# A minibinder on a GreA/GreB domain

The surface this binder covers combines nonpolar side chains from the target's strands and a helix with loops that carry lysines. The target is a transcription elongation factor GreA/GreB C-terminal domain-containing protein from Chitinophagaceae, and the binder is a helical protein of 85 residues.

Target sequence: MKSIKNNAAIMLATNDYDLILANIRQATGPITFNQKDAAELEAELKKAKVVPIENLPGDVVRLDSKVTVRDDESTKMLDLTVVIPSKADLKKKMISVLSPIGTALLGYRKGQQISWRVPSGNKMFTIMEVSNPSA

Starting binder: SPFRKLMYYLERAIEEAESEEERRKYERIYRAYRRAYEEGVEEIRREARSPEEERRLINKFERQLFEIAYINGALPDVDPDEALQ

Predicted complex (target, then binder):
């Protein structure tokens, strides 16, 4: 569960919302994405503030965002790109939005901390940079 | 090598899986990372200008795969800083 902001809904572009929901419901998720993960993400999407792309702040993580995250424990940086499942490519660091880290990053902004629960405990990361494609 | 360590931890996860569903999940993860490794190394070998550059790029790529597996929750309870000393 992501829980850095109390009761705050994430913001999503309309097209991203539609694409992500379609991918959840088509059962085409990545290797690590099961039905429980799908239900949790769909619940998060239902709370989202969906806006036209022109109204989305430029530093919000969205589909095709290049994101630099810092592992807060180790302070190491990792660059990745958040994409729909059909574009996922591990060797290019293109990570499915349906993956644990992809779902945790979606809709958050530069400077925000994210966390999610994994079998080993909570993972904490800080979004250091967000580069979005031109509209 | 970082990649052999990644494969080792995934093999352990497969062996220690508590259910058939969990085992199949880790087997799919294992094959996905092995495929990504093989494809990425093939590209590096085609583009590297020297054996030294090839070795450096492969090592960097292997570390990146390990970090991605960790941050993506694909590895059970494995700290890259500790595992990749």
């Amino acid at each position: 569960m992501k829980s850095i902001k109390n009761n705050a809904a994430i913001m999503l572009a309309t097209n991203d919302y539609d694409l992500i929901l379609a991918n959840i419901r088509q059962a085409t998720g990545p290797i690590t994405f099961n039905q429980k993960d799908a239900a949790e993400l769909e619940a998060e999407l239902k709370k989202a503030k969906v806006v036209p792309i022109e109204n989305l702040p430029g530093d919000v993580v969205r589909l095709d965002s290049k994101v630099t995250v810092r592992d807060d424990e180790s302070t190491k940086m990792l660059d990745l790109t958040v994409v729909i499942p059909s574009k996922a490519d591990l060797k290019k660091k293109m990570i499915s939005v349906l993956s644990p880290i992809g779902t945790a990053l979606l809709g958050y902004r530069k400077g925000q901390q994210i966390s999610w629960r994994v079998p080993s405990g909570n993972k904490m990361f800080t979004i250091m940079e967000v580069s979005n494609p031109s509209a | 090598s970082p990649f052999r360590k990644l494969m080792y931890y995934l093999e352990r996860a497969i062996e220690e899986a508590e259910s058939e569903e969990e085992r199949r999940k880790y087997e799919r993860i294992y094959r996905a990372y092995r495929r990504a490794y093989e494809e990425g190394v093939e590209e590096i070998r085609r583009e590297a200008r020297s054996p030294e550059e090839e070795r450096r790029l492969i090592n960097k790529f292997e570390r990146q795969l390990f970090e991605i597996a960790y941050i993506n929750g694909a590895l059970p309870d494995v700290d890259p800083d500790e595992a990749l000393q």

Every structure and binding outcome here is computed rather than measured. Each mutant is compared with the parent, the best design so far, and edits always refer to binder residues.

## Helices 2 and 3 against the target's loops

Would N72I be predicted to bind less well than the parent? Yes, less well. Binder N72, on helix 3, hydrogen-bonds to target S99 and rests against I101. Isoleucine has no polar group to keep that bond, a plausible cause, though the mutant has no reliable pose to inspect.

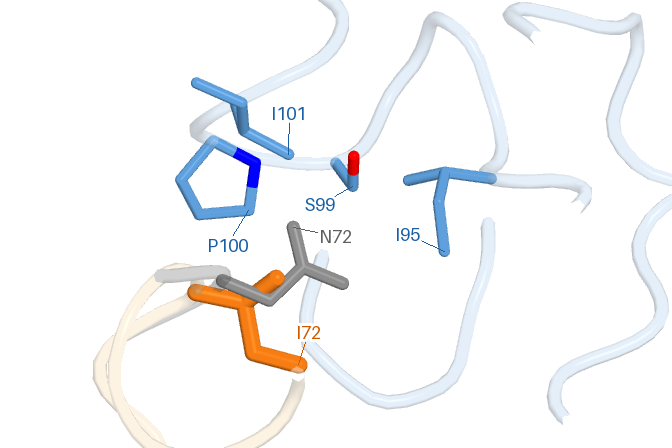
N72I laid onto the parent's pose, with the old side chain gray, the new one orange and target I95, S99, P100 and I101 blue. The close-ups each come from a single predicted structure, whose polar contacts are dashed; the discussion ignores those that don't recur across predictions.

Does Y33F strengthen, weaken or preserve binding? It weakens it, by this prediction. Binder Y33, on helix 2, lies against target L90. Phenylalanine lacks only the hydroxyl, but the parent's contacts do not explain why that matters, and the mutant's placement is uncertain.

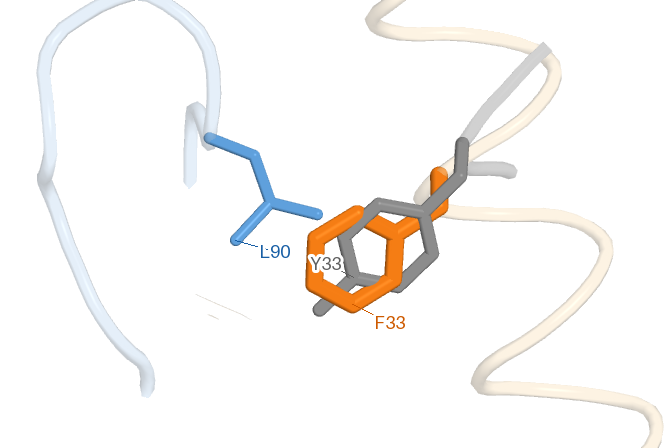
Y33F beside target L90.

Which is predicted to bind more tightly, I29L+L65K or the parent? The parent, by far. Binder I29 on helix 2 meets target I31 and T32, while L65 on helix 3 grazes target L90. A changed shape or a charge beside leucine could be responsible, but the edits come together and give no dependable pose.

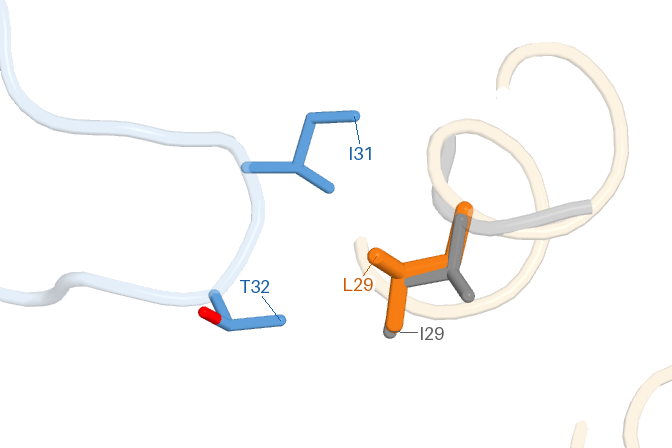
I29L laid onto the parent's pose, near target I31 and T32.

Does F61Y retain, exceed or fall short of the parent's predicted binding? It falls short. Binder F61, on helix 3, leans on target K91. The added hydroxyl may be hard to accommodate there, although the mutant cannot be placed well enough to tell.

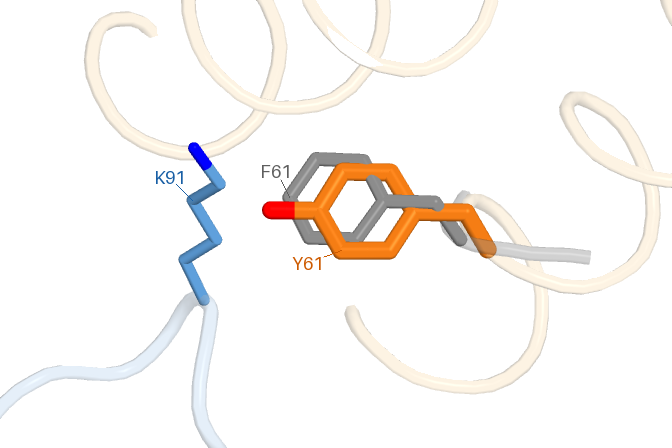
F61Y beside target K91.

Would A32L+N72Y be expected to bind less well than the parent? Yes, far less well. Binder A32, on helix 2, lightly brushes target I31 and L90, and binder N72 supplies the amide that bonds to target S99. Both replacements are larger, so crowding is possible at either site, but no convincing complex emerges.

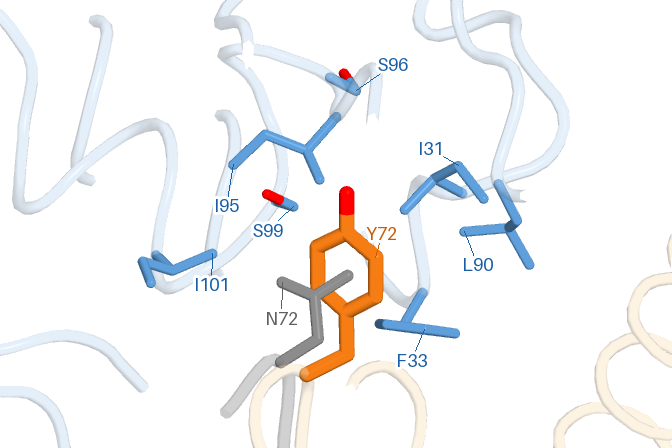
N72Y among target I31, F33, L90, I95, S99 and I101.

What is the best estimate of the effect of N72S? It weakens predicted binding. Serine can still hydrogen-bond, but may be too short to reach target S99 and I101 as asparagine does. The pose is unresolved, yet the result suggests that polarity alone is insufficient.

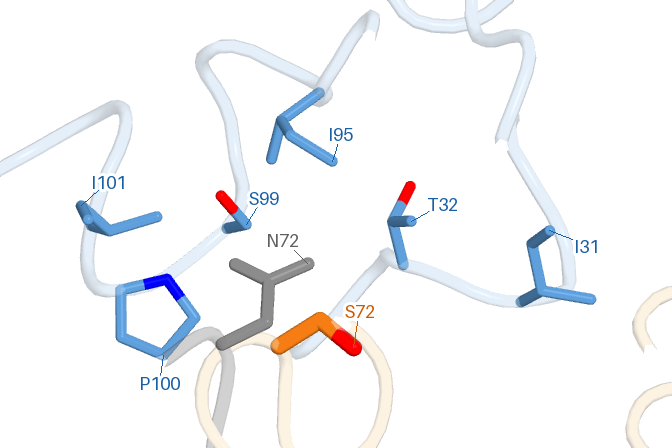
N72S near target T32, S99, P100 and I101.

Between Y33L+E39W and the parent, which has the tighter modelled binding? The parent, by a wide margin. Helix 2 gives up both the ring against target L90 and the acid that forms a salt bridge with target K91. Either loss could matter, and there is no trustworthy pose to consult.

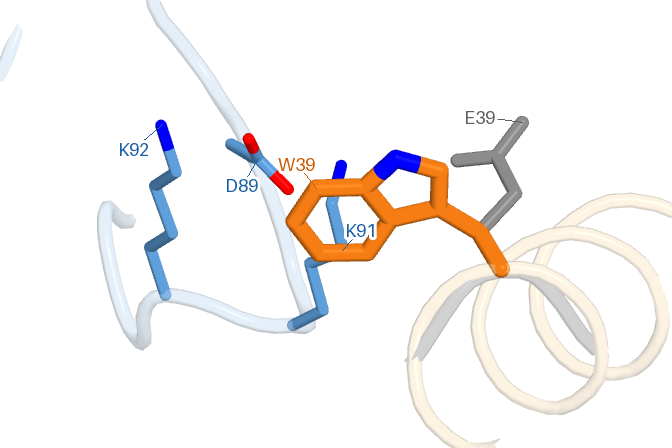
E39W laid onto the parent's pose, near target D89, K91 and K92.

## Helix 3 along the target's strands and helix

Does Q64D match, exceed or fall short of the parent, still the starting design? It far exceeds it in predicted binding and becomes the parent. Binder Q64 only rests against target K93, whereas D64 forms a salt bridge with it and also touches target L78. Pairing opposite charges probably drives the gain.

Elsewhere, binder K60 gains a hydrogen bond to the backbone of target M77. There are apparent costs too: binder K60 and E67 approach like charges on target K93 and D71 respectively, and binder Y70 leaves target K123.

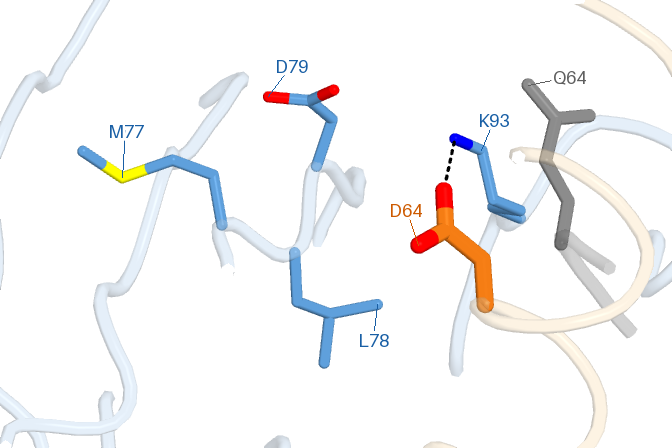
Q64D with target M77, L78, D79 and K93.

Would N72W be predicted to bind less well than this new parent? Yes, much less well. Here binder N72 touches target P100 and I101, hydrogen-bonds to the I101 backbone, and bonds through its own backbone to target T32. Tryptophan contacts target I95, S99 and P100 but makes neither bond. Binder K60 and I68 also lose their links to target M77 and I95, suggesting that the bulky ring displaces the helix.

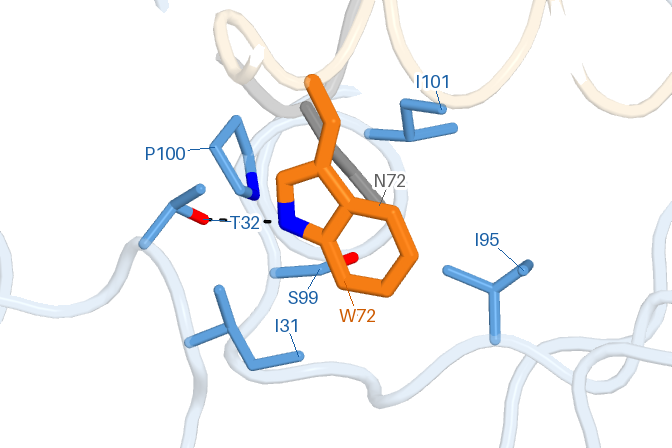
N72W among target T32, I95, S99, P100 and I101.

Is N72M+D79S likely to strengthen, weaken or preserve binding? It weakens it greatly, by this prediction. Binder M72 lies against target S99 without asparagine's hydrogen bonds, and the links to target M77 and I95 disappear again, although binder I68 and Y70 reach target L80 and K123. In the binder's loop, D79 skims target S120 and K123, and S79 only S120. The resemblance to N72W points toward methionine without isolating it.

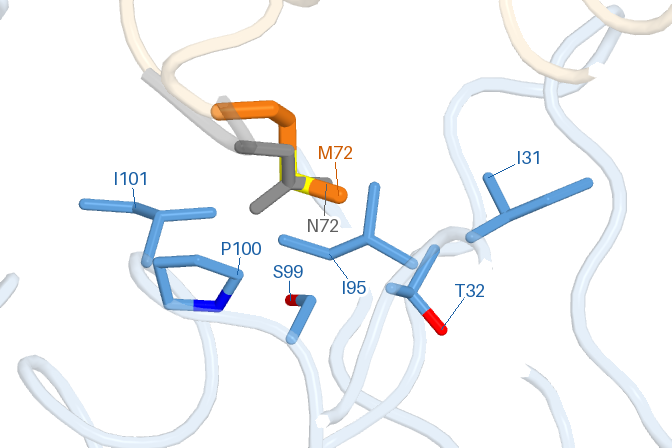
N72M among target T32, I95, S99, P100 and I101.

Which should bind more tightly, I71R or the parent? The parent is predicted to, by far. Binder I71 nestles among target I101, W116 and F125, with a backbone hydrogen bond to W116. The mutant finds no reliable placement, and a charged group probably suits this nonpolar pocket poorly.

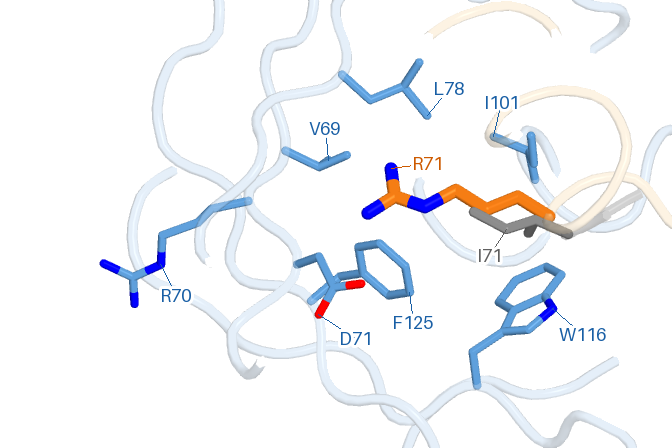
I71R laid onto the parent's pose, near target D71, L78, I101, W116 and F125.

Does K60F retain, exceed or fall short of the parent's computed binding? It falls far short. Binder K60 bonds to the backbone of target M77, which a phenyl ring cannot do. The mutant adopts a different pose, with F60 against target P30 and T32, so the lysine may help position helix 3 despite its nearness to target K93.

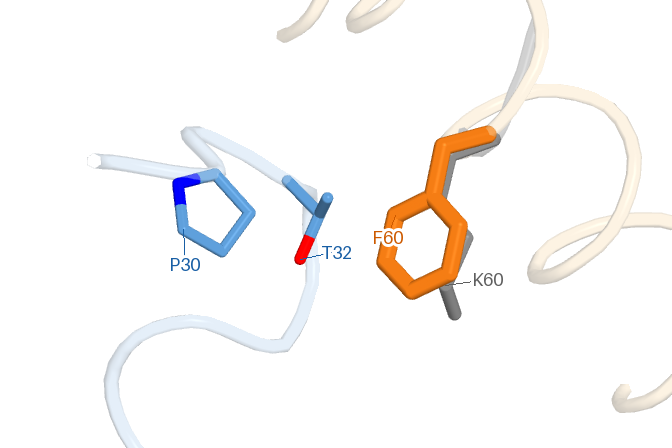
K60F near target P30 and T32, with the parent laid onto the mutant's pose.

Would I71L be predicted to bind less well than the parent? No, better, and it becomes the parent. Leucine keeps the contacts with target I101, W116 and F125, although the backbone bond to W116 lapses and binder D81 nears the like charge of target E73. The contacts do not explain the gain; leucine's branching may simply fit better.

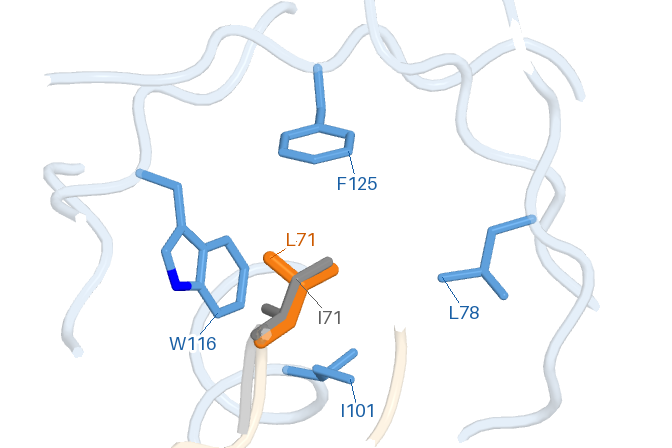
I71L among target L78, I101, W116 and F125.

Does E67I+Y70F strengthen, weaken or preserve binding? It strengthens it, by this prediction, and both edits join the parent. Binder E67 sits near another acid, target D71, whereas I67 lies against target F125. Binder Y70 touches target V118, and F70 adds W116 and K123. Binder L71 regains the backbone bond to target W116, while binder R63 and D79 meet target K76 and V118. Less repulsion and broader nonpolar contact could both contribute, so neither edit takes sole credit.

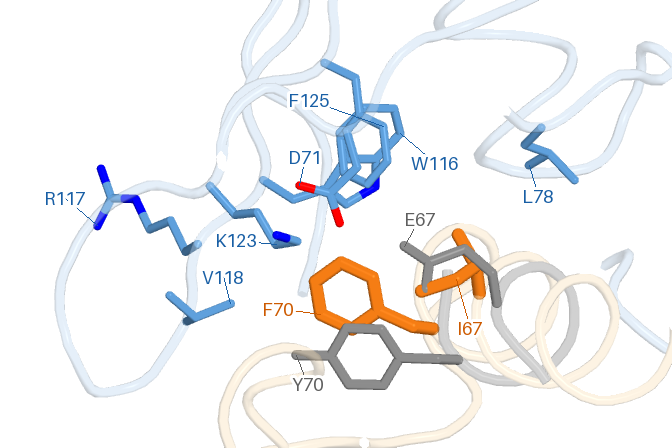
E67I+Y70F with target D71, W116, V118, K123 and F125.

## The flanks and middle of the interface

Which has the tighter predicted binding, K60W+D79I or the parent? The parent, by a large margin. Binder K60 hydrogen-bonds to the backbone of target M77, and binder D79 now bonds to target S120 beside V118. Both polar side chains give way to hydrophobic ones, which may cost both bonds, but the mutant's pose is too uncertain to confirm this.

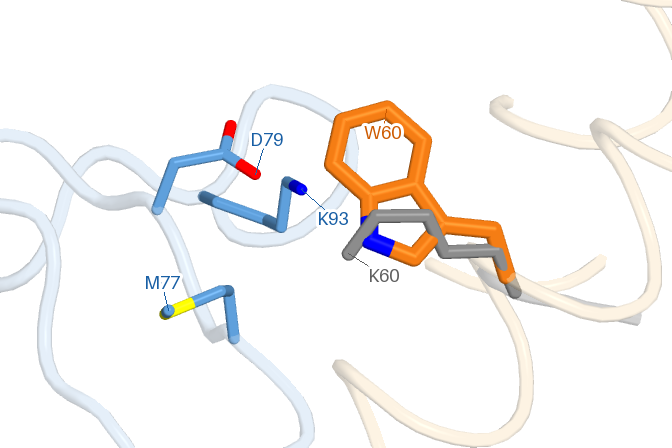
K60W laid onto the parent's pose, near target M77, D79 and K93.

Does R28K retain, exceed or fall short of the parent's predicted binding? It roughly retains it, and the parent stays. Binder R28, on helix 2, by now only grazes target I31, and lysine makes no consistent contact. Swapping one positive side chain for another at the rim probably changes little.

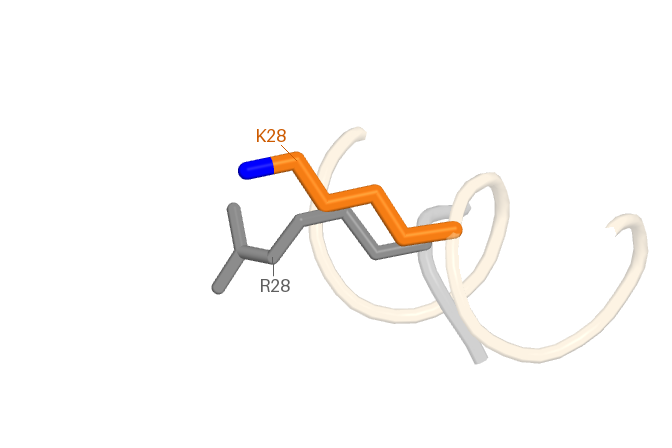
R28K, with no target residue close enough to draw.

Would I68Q be expected to bind less well than the parent? Yes, far less well. Binder I68, on helix 3, sits against target L78, K93 and I95. Glutamine instead meets target V118 in a different pose, suggesting that the original arrangement depends on a nonpolar side chain here.

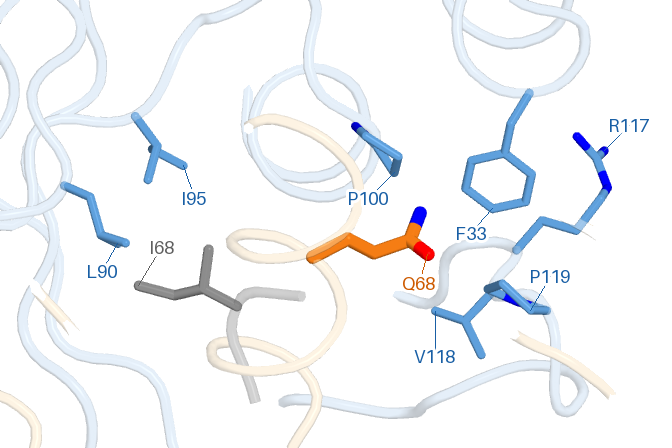
I68Q with target I95, P100, R117, V118 and P119.

## The interface as a whole

The best design carries Q64D+E67I+Y70F+I71L and is predicted to bind far better than the start.

Final binder: SPFRKLMYYLERAIEEAESEEERRKYERIYRAYRRAYEEGVEEIRREARSPEEERRLINKFERDLFIIAFLNGALPDVDPDEALQ

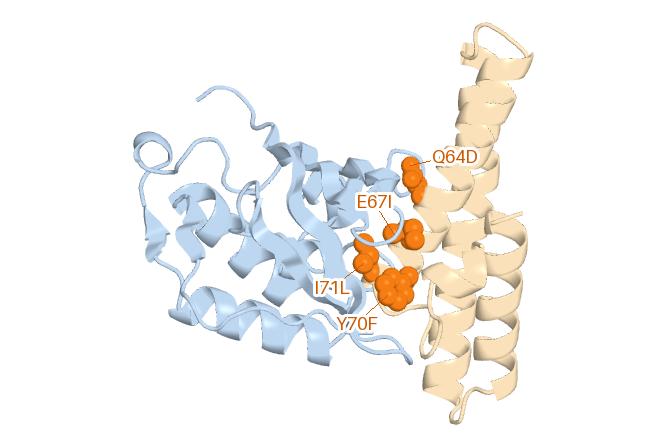
The final complex, target pale blue and binder pale orange, with side chains that differ from the start as orange spheres.

The predictions favor a helix 3 with a nonpolar face: I68 against target L78 and I95, leucine at 71 among target I101, W116 and F125, and I67 and F70, tested only together, alongside. They also favor well-placed polar groups: aspartate at 64 for target K93, lysine at 60 for the backbone of target M77, and asparagine at 72 for target S99 and the I101 backbone. Against target L90 and K91, they favor keeping binder Y33 and F61. The salt bridge from binder E39 and the hydrogen bond from binder D79 look useful, though neither residue is edited alone.

By the same predictions, the things to avoid are arginine at binder position 71, a polar side chain such as glutamine at 68, an aromatic ring at 60, and trading N72 for something shorter, bulkier or more hydrophobic.